Client: How does an antibody grip a surface where greasy helix side chains lie among acids, lysines and polar loops? My target is a stage 0 sporulation protein A homolog from Tindallia.

Target: MKILIVNDSRFETLVLETMLKELGLQTNSCDEYNAIEKARSEAPDLILVNLYMKEINGDVLIEKLKKVLPKGIYVLTSSNEKELRTKMKSKNVTTILKTPASKKDLKEMVKKVSTDYLSQ

Starting Fv: VH: DVQLQESGPSLVKPSQTLSLTCSVTGDSETDPYWSWIRKFPGNRLEYMGFVIDVANTFYNPSLKSRISITRDTSKNQYYLDLNSVTTEDTATYYCANYFFIYWGQGTLVTVSA VL: DIVLTQSPATLSVTPGNSVSLSCRASQSVGRSLHWYQQKSHESPRLLIKYAFTRESGIPSRFSGSGSGTDFTLSINSVETEDFGMYFCQQNWDEALTFGGGTKLEIK

A model of the two together, with the target as the first chain:
């Protein structure tokens, strides 16, 4: 499973990337400016998108990314749990992940979306 | 809940190594990230660095030549070593989680001859 | 390193009045700006994360606003328990930094 992290925070990106790589997952990252280009060139299976970013919010970016990778798994992340639950009602968002996330939280999220992916 | 407690010497001589321990109790599965932060006299806070999980460390560049942060998962402890201290390293030292939601009580370390 | 400049350095207020504390970043940090309170002889406490999101258990009189380089922490109707130091902190960059702090004290 290939994962793309889209986050404008270099610190959060570093932490998430480190944990996902420790779980044995192929992981790359970019900011919101490069997300569509990276999605095309790398064809990730799962895209982790931060909700609040400097130039574009993650829910809007996911709408654009789905036009490029319609079969991708889209996970919206935020420290704002209330906003995440509101945005989860969108048909474009596969699931949500509250941050800060533990290594266990990431493992459970990947397992859940992988089970759903295989069942389709 | 996670609880953090710093321990170590309150007085260290210049040129020595400052060694502190952060002991973690409670649900450690919710936070694999442990950080060290210090507060100088005059209320200036400085982020020192952190360790992820077992051995992935990230240090403030201003300290990189002198700092080591390590973790012992069997004891639920992580450690700060700061080499070659001077009086300018006198501060209150805190351990904290990844997003600084949980903080230890802090321990004052004085560097003096 | 990204410098966070807090103003004023000291703010004297009578309980019941409202105040605003400023944090200015030397370059844009998006919304990756957080606010902490530290009372005397206590550890820092997270108040506001990501510019405007209150941490669980923080009273509604605390609110945050701003993005990019200019951020404000507002305290509506200051209570006696609110006196202490307030710090901003950014985690947009890998080199995390704190502001110099604002001391909120009784007038």
């Amino acid at each position: 499973m290939k994962i793309l992290i889209v986050n404008d925070s270099r610190f959060e990106t570093l932490v998430l990337e480190t944990m996902l790589k420790e779980l044995g997952l192929q992981t790359n990252s970019c900011d919101e400016y490069n997300a569509i280009e990276k999605a095309r060139s790398e064809a990730p299976d799962l895209i982790l998108v931060n909700l609040y970013m400097k130039e574009i919010n993650g829910d809007v970016l996911i709408e654009k990314l789905k036009k490029v990778l319609p079969k991708g798994i889209y996970v919206l992340t935020s420290s704002n749990e209330k906003e995440l639950r509101t945005k989860m009602k969108s048909k474009n968002v596969t699931t949500i992940l509250k941050t800060p996330a533990s290594k266990k939280d990431l493992k459970e999220m990947v397992k859940k979306v992988s089970t759903d992916y295989l069942s389709q | 809940d996670v609880q953090l407690q710093e321990s170590g010497p309150s007085l260290v001589k210049p040129s020595q190594t400052l060694s502190l321990t952060c002991s973690v109790t409670g649900d450690s599965e919710t936070d694999p990230y442990w950080s060290w932060i210090r507060k100088f006299p005059g209320n200036r806070l400085e982020y020192m660095g952190f360790v992820i999980d077992v051995a992935n460390t990230f240090y403030n560049p201003s300290l990189k030549s002198r700092i080591s942060i390590t973790r012992d998962t069997s004891k639920n402890q992580y450690y700060l070593d700061l080499n070659s201290v001077t009086t300018e390293d006198t501060a209150t030292y805190y351990c904290a989680n990844y997003f600084f939601i949980y903080w230890g009580q802090g321990t004052l370390v004085t560097v003096s001859a | 390193d990204i410098v966070l400049t807090q103003s004023p350095a000291t703010l004297s207020v009578t309980p019941g009045n409202s105040v605003s504390l400023s944090c200015r970043a030397s370059q844009s940090v998006g919304r990756s700006l957080h606010w902490y309170q530290q009372k005397s002889h206590e550890s820092p406490r997270l108040l506001i994360k990501y510019a405007f999101t209150r941490e669980s258990g923080i009273p509604s009189r605390f609110s945050g606003s701003g993005s990019g380089t200019d951020f404000t922490l507002s305290i509506n109707s200051v209570e006696t328990e609110d006196f202490g130091m307030y710090f901003c902190q950014q985690n947009w960059d890998e080199a995390l930094t704190f502001g110099g702090g604002t001391k909120l004290e009784i007038k």

Consultant: It has to cover the hydrocarbon while giving nearby polar groups partners or access to water. All structures and binding outcomes here are computed, not measured. Binder residues carry HC or LC, for heavy or light chain, and the rest are the target's. Numbering is sequential along each chain. Each design is compared with the reference, the best so far.

Client: Assume HC P32D + LC S32Y are introduced. Is binding predicted to drop?

Consultant: No, it's predicted to rise, making this the reference. Both old residues barely reach the target. HC Asp32 hydrogen-bonds to the Lys103 backbone, while LC Tyr32 lies against Asp8, Ser9 and Glu12 and hydrogen-bonds to Asn7, Asp8 and Asn50. Either swap could be responsible.

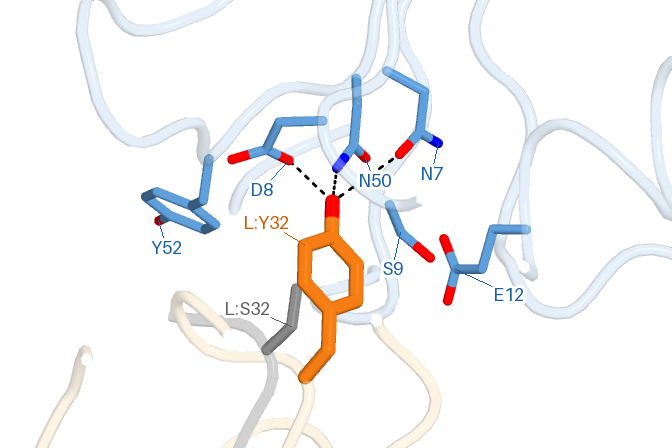
LC S32Y near Asn7, Asp8, Glu12 and Asn50, with the old side chain gray, the new orange and target residues blue. Here and below, any dashes link polar atoms that lie close in one sampled model; only those that persist from model to model count as bonds in the text.

Client: What's the binding outcome of HC D53S + LC Y32A?

Consultant: A predicted reduction, so we keep neither. LC Ala32 is too short for the tyrosine's contacts. HC Ser53 removes a like charge near Glu22 but gives up a salt bridge to Lys103. Both losses may matter.

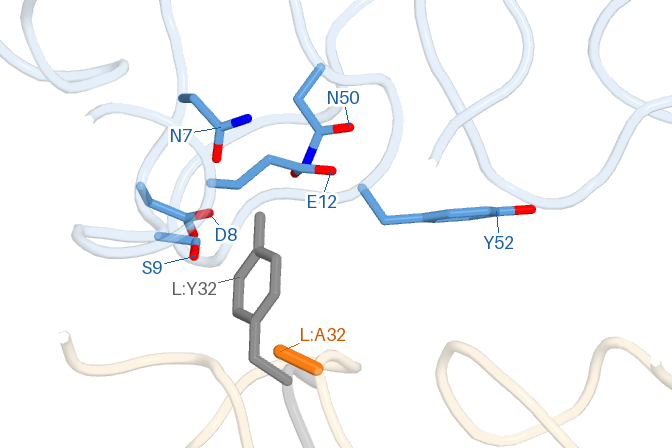
LC Y32A near Asn7, Asp8, Glu12 and Asn50.

Client: What happens if we go with HC Y33T + HC N56T + LC E94S?

Consultant: Predicted binding is roughly unchanged, and the reference stays. HC Thr56 reproduces asparagine's contact with Thr18 and hydrogen bond to Glu22. HC Thr33 only grazes Met19, and LC Ser94 largely lets go of Arg10 and Leu14, with no evident net cost.

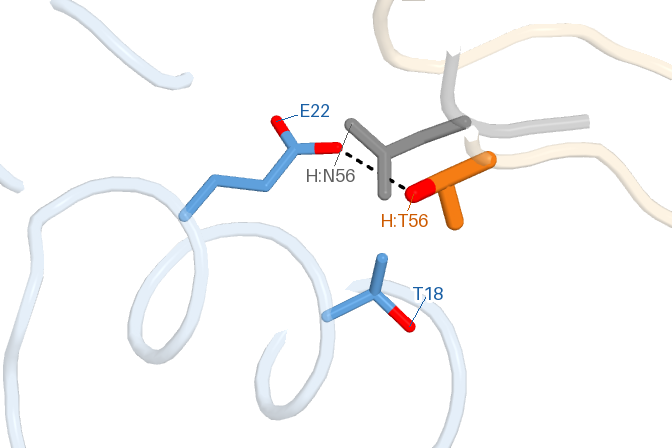
HC N56T beside Thr18 and Glu22.

Client: Tell me whether HC D53E + HC Y98M gains or loses affinity.

Consultant: Neither; predicted affinity is unchanged, so we leave it. HC Glu53 still bridges to Lys103 and still sits near Glu22. HC Met98 keeps Val15 but loses the ring's contacts with Phe11 and Pro100.

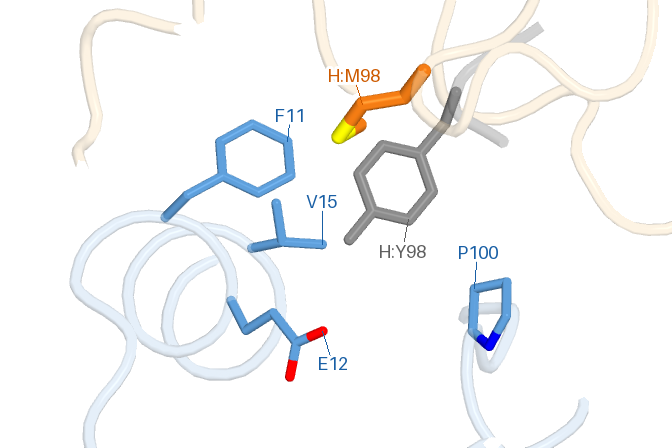
HC Y98M among Phe11, Val15 and Pro100.

Client: Assess whether LC E94I damages binding.

Consultant: It doesn't; predicted binding improves, and this becomes the reference. Both side chains rest on Arg10 and Leu14. I infer that hydrocarbon suits the leucine and arginine's stem better than a carboxylate does. The earlier serine also removes the charge, but offers little packing surface.

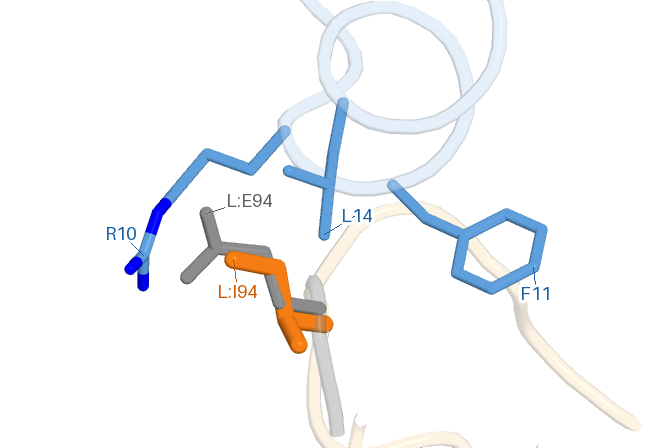
LC E94I beside Arg10, Phe11 and Leu14.

Client: Say what HC D31E + LC R31V + LC W92Y does to the interaction.

Consultant: It's predicted to tighten, and all three carry forward. LC Val31 replaces arginine against Tyr52. LC Tyr92 keeps the backbone bond to Arg10 and rests on Asp8 and Ser9, but loses tryptophan's backbone bonds to Ser9 and Phe11. HC Glu31 only brushes Lys103 and Lys104. The contacts don't clearly explain the gain.

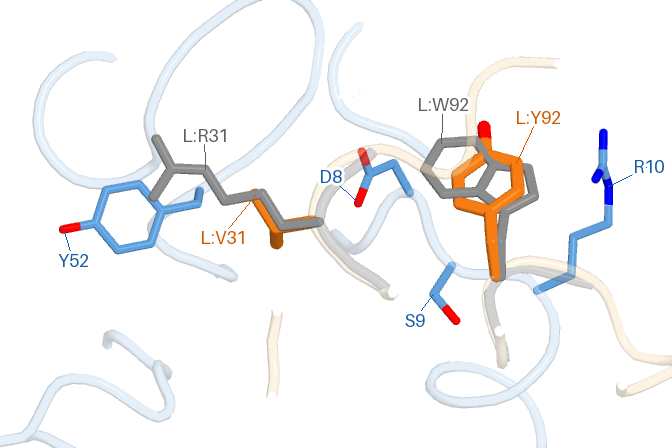
LC W92Y and LC R31V with Asp8, Ser9, Arg10 and Tyr52.

Client: Assume HC Y33P + HC I52S + HC V54K + LC L96I go in. Is binding predicted to drop?

Consultant: No, it's predicted to rise, giving a new reference. HC Pro33 keeps only Met19 from tyrosine's broad footprint, which includes Glu22. HC Ser52 trades packing on Thr18 for a hydrogen bond to Glu22, and HC Lys54 bonds to that acid through its backbone, where valine has no steady contact. LC Ile96 stays on Phe11, and HC Glu31 gains a salt bridge to Lys107. Better partners for Glu22 may help, but no swap is isolated.

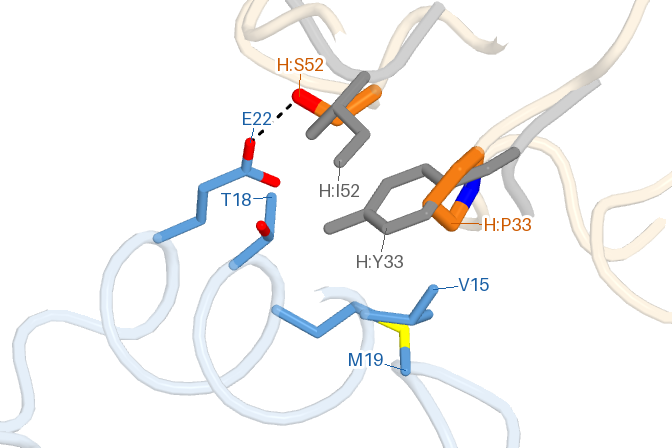
HC Y33P and HC I52S along Val15, Thr18, Met19 and Glu22.

Client: What's the outcome of HC D53E + HC F58L + LC F52H?

Consultant: No meaningful predicted shift, so none is kept. HC Glu53 again preserves the Lys103 bridge, and HC Leu58 covers Phe11 and Leu14 as phenylalanine does. LC His52 loses Tyr52 and Asn80, suggesting those contacts contribute little.

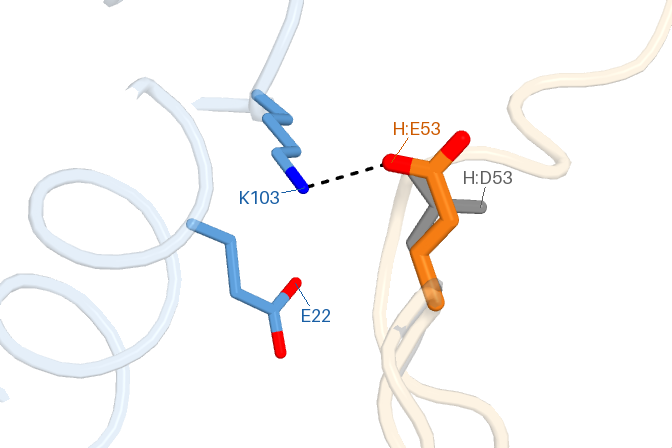
HC D53E with Glu22 and Lys103.

Client: What happens with HC F99Y + HC I101Y?

Consultant: Nothing really, in the predictions; the reference stands. Either ring at HC 99 rests on Pro100. HC Ile101 hardly reaches that proline, and its replacement finds no steady partner.

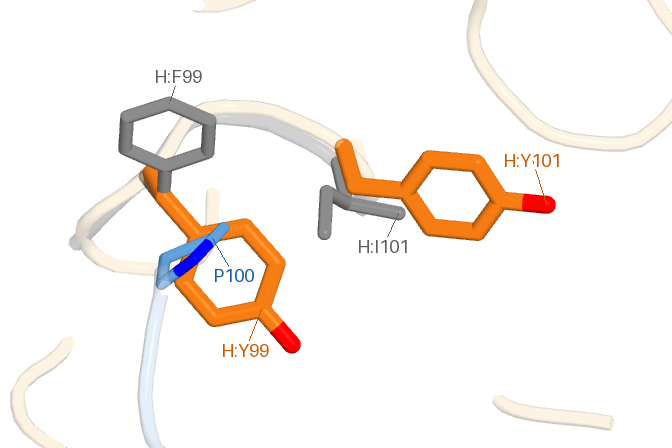
HC F99Y and HC I101Y near Pro100.

Client: Does LC Y32W gain or lose affinity?

Consultant: Neither, as modelled, so tyrosine stays. Tryptophan spreads across Asn7, Asp8, Ser9, Glu12 and Asn50 and hydrogen-bonds to Asp8, but gives up tyrosine's bonds to Asn7, Glu12 and Asn50. Wider packing plausibly offsets the lost bonds.

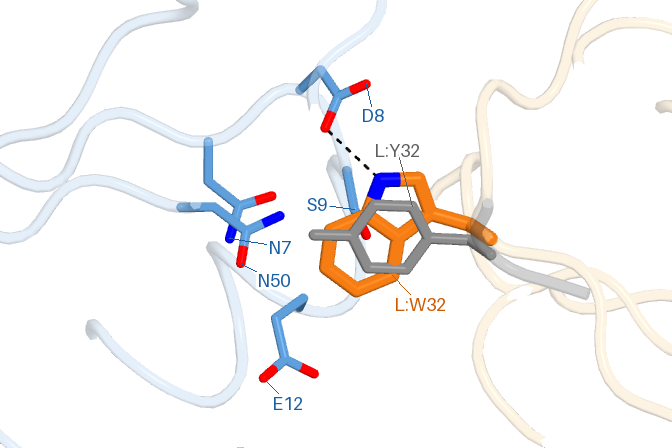
LC Y32W among Asn7, Asp8, Ser9, Glu12 and Asn50.

Client: Assess whether HC F50W + LC Y50L damages binding.

Consultant: It does; predicted binding suffers, and both are discarded. HC Trp50 adds Thr18 to its contacts with Phe11, Leu14 and Val15. LC Leu50 retains Ser79 but loses Thr99, Pro100 and the hydrogen bond to Glu12. I suspect the missing tyrosine, though tryptophan's bulk may contribute, since HC Lys54 also loses its bond to Glu22.

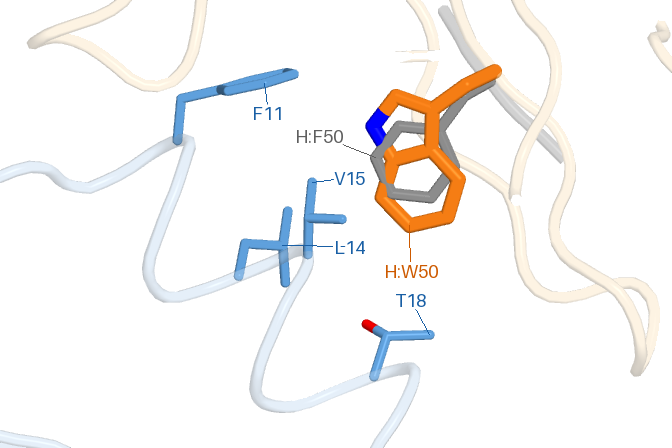
HC F50W against Phe11, Leu14, Val15 and Thr18.

Client: Say what HC S52G + HC I101W does to the interaction.

Consultant: It's predicted to loosen, so the reference holds. HC Gly52 lacks the hydroxyl that bonds to Glu22, although the HC Asp53 backbone picks up that acid. HC Trp101 reaches Pro100, but LC Tyr32 loses its bond to Glu12. The missing hydroxyl, a more flexible loop or the large ring could be at fault.

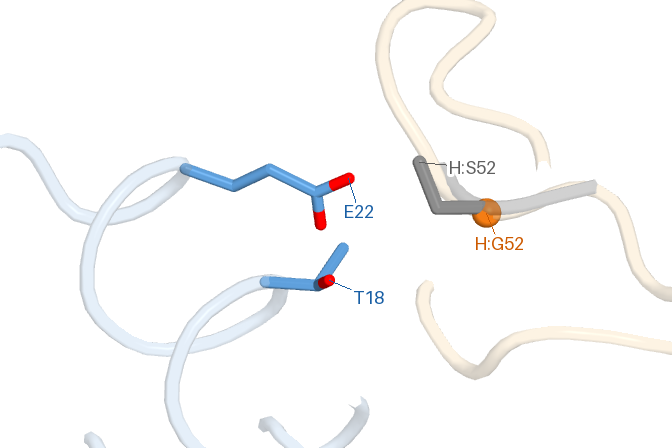
HC S52G near Thr18 and Glu22.

Client: Assume HC E29H + LC Y92F + LC I96L. Is binding predicted to drop?

Consultant: No, it's predicted to stay level, and we keep the reference. LC Phe92 preserves tyrosine's contacts, so that hydroxyl looks dispensable. LC Leu96 still meets Phe11, while HC His29 leaves Ser102.

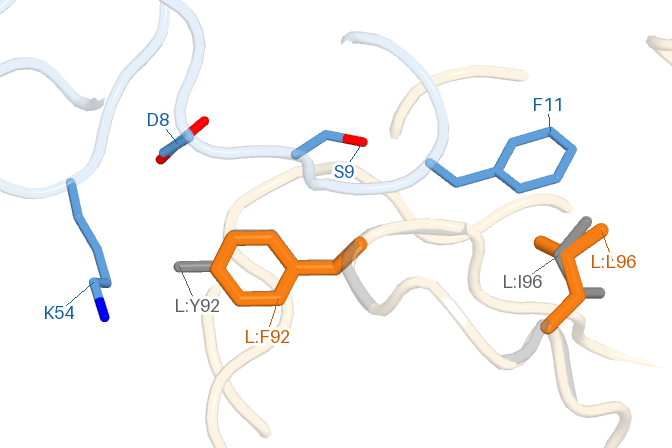
LC Y92F and LC I96L with Asp8, Ser9, Phe11 and Lys54.

Client: What's the binding outcome of LC F52L?

Consultant: No meaningful predicted shift; phenylalanine stays. Leucine loses Tyr52 and Asn80, as histidine does. Since it is the only swap, this is firmer evidence that the contact is optional.

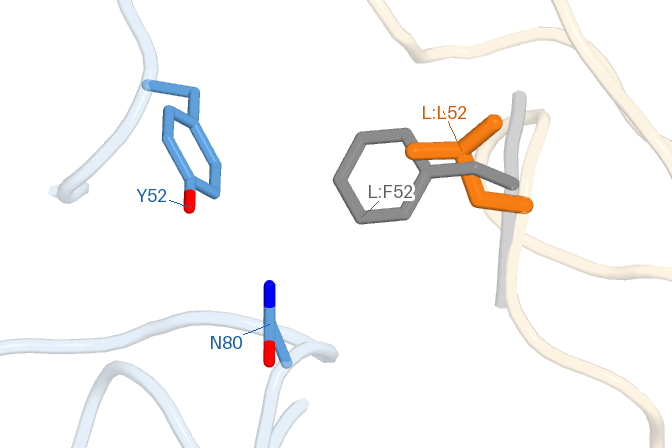
LC F52L near Tyr52 and Asn80.

Client: What happens if we go with HC E29Y?

Consultant: Predicted binding is roughly unchanged, so it isn't adopted. Glutamate touches Ser102 and tyrosine has no steady contact, suggesting a peripheral position.

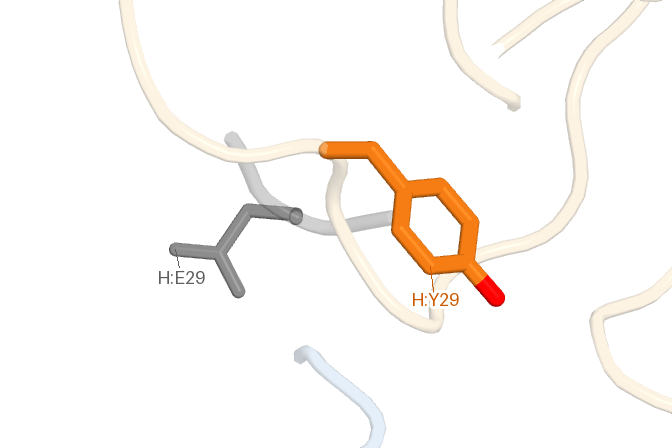
HC E29Y, with the old binder laid onto the new pose and no target residue near enough to draw.

Client: Tell me whether HC D53Y + HC N56K + LC Y92S gains or loses affinity.

Consultant: Neither, by prediction, and the reference remains. HC Tyr53 sheds both the Glu22 repulsion and the Lys103 bridge, and HC Glu31 switches from Lys107 to Lys103, perhaps compensating. HC Lys56 rests on Thr18 instead of bonding to Glu22. LC Ser92 loses the ring's packing but keeps the backbone bond to Arg10, which needs no particular side chain.

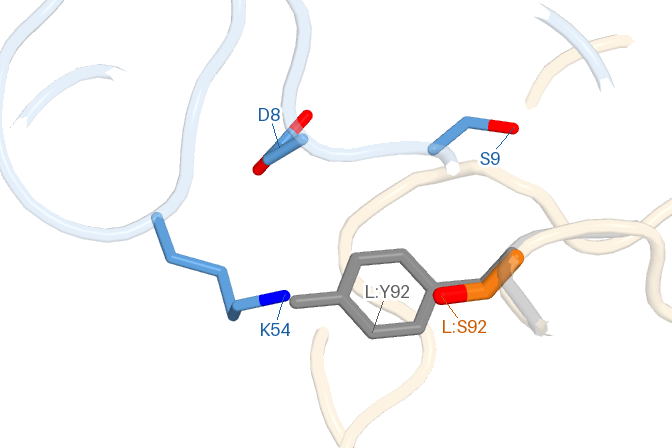
LC Y92S near Asp8, Ser9 and Lys54.

Client: Which design is best overall?

Consultant: The reference completed by HC Y33P + HC I52S + HC V54K + LC L96I. It is predicted to bind far better than the start, with a confidently modelled interface.

Final Fv: VH: DVQLQESGPSLVKPSQTLSLTCSVTGDSETEDPWSWIRKFPGNRLEYMGFVSDKANTFYNPSLKSRISITRDTSKNQYYLDLNSVTTEDTATYYCANYFFIYWGQGTLVTVSA VL: DIVLTQSPATLSVTPGNSVSLSCRASQSVGVYLHWYQQKSHESPRLLIKYAFTRESGIPSRFSGSGSGTDFTLSINSVETEDFGMYFCQQNYDIAITFGGGTKLEIK

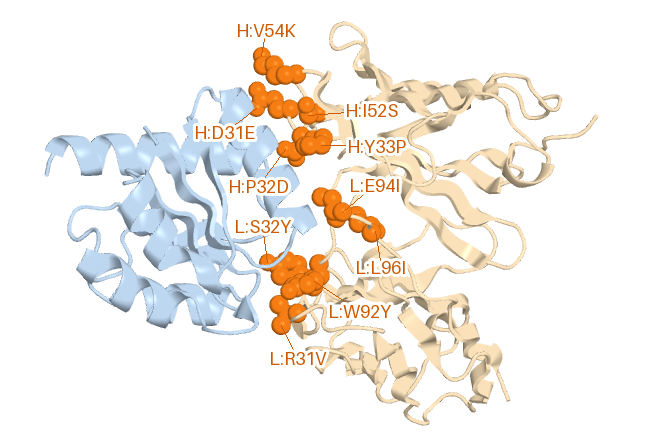
The whole final complex, with the target pale blue, the binder pale orange and side chains that differ from the start as orange spheres.

Client: So what does this target want from a binder?

Consultant: The predictions favor hydrophobic cover for Phe11, Leu14 and Val15, supplied by HC Phe50, HC Phe58, HC Tyr98, LC Ile96 and LC Ile94, the clearest individual gain. They favor large rings that can donate hydrogen bonds around Glu12: tyrosine or tryptophan at LC 32, and tyrosine at LC 50. Glu22 suits donors such as HC Ser52 and the HC Lys54 backbone, while the region around Lys103 and Lys107 suits acids at HC 31 and 32.

HC 29, LC 52 and LC 92 look tolerant. Avoid glutamate at LC 94, and be wary of stripping the rings from LC 32 and LC 50, removing the HC 52 hydroxyl, or putting serine at HC 53 or tryptophan at HC 50 or 101. Those last cautions come from paired swaps, so the predicted losses can't be assigned to any one of them.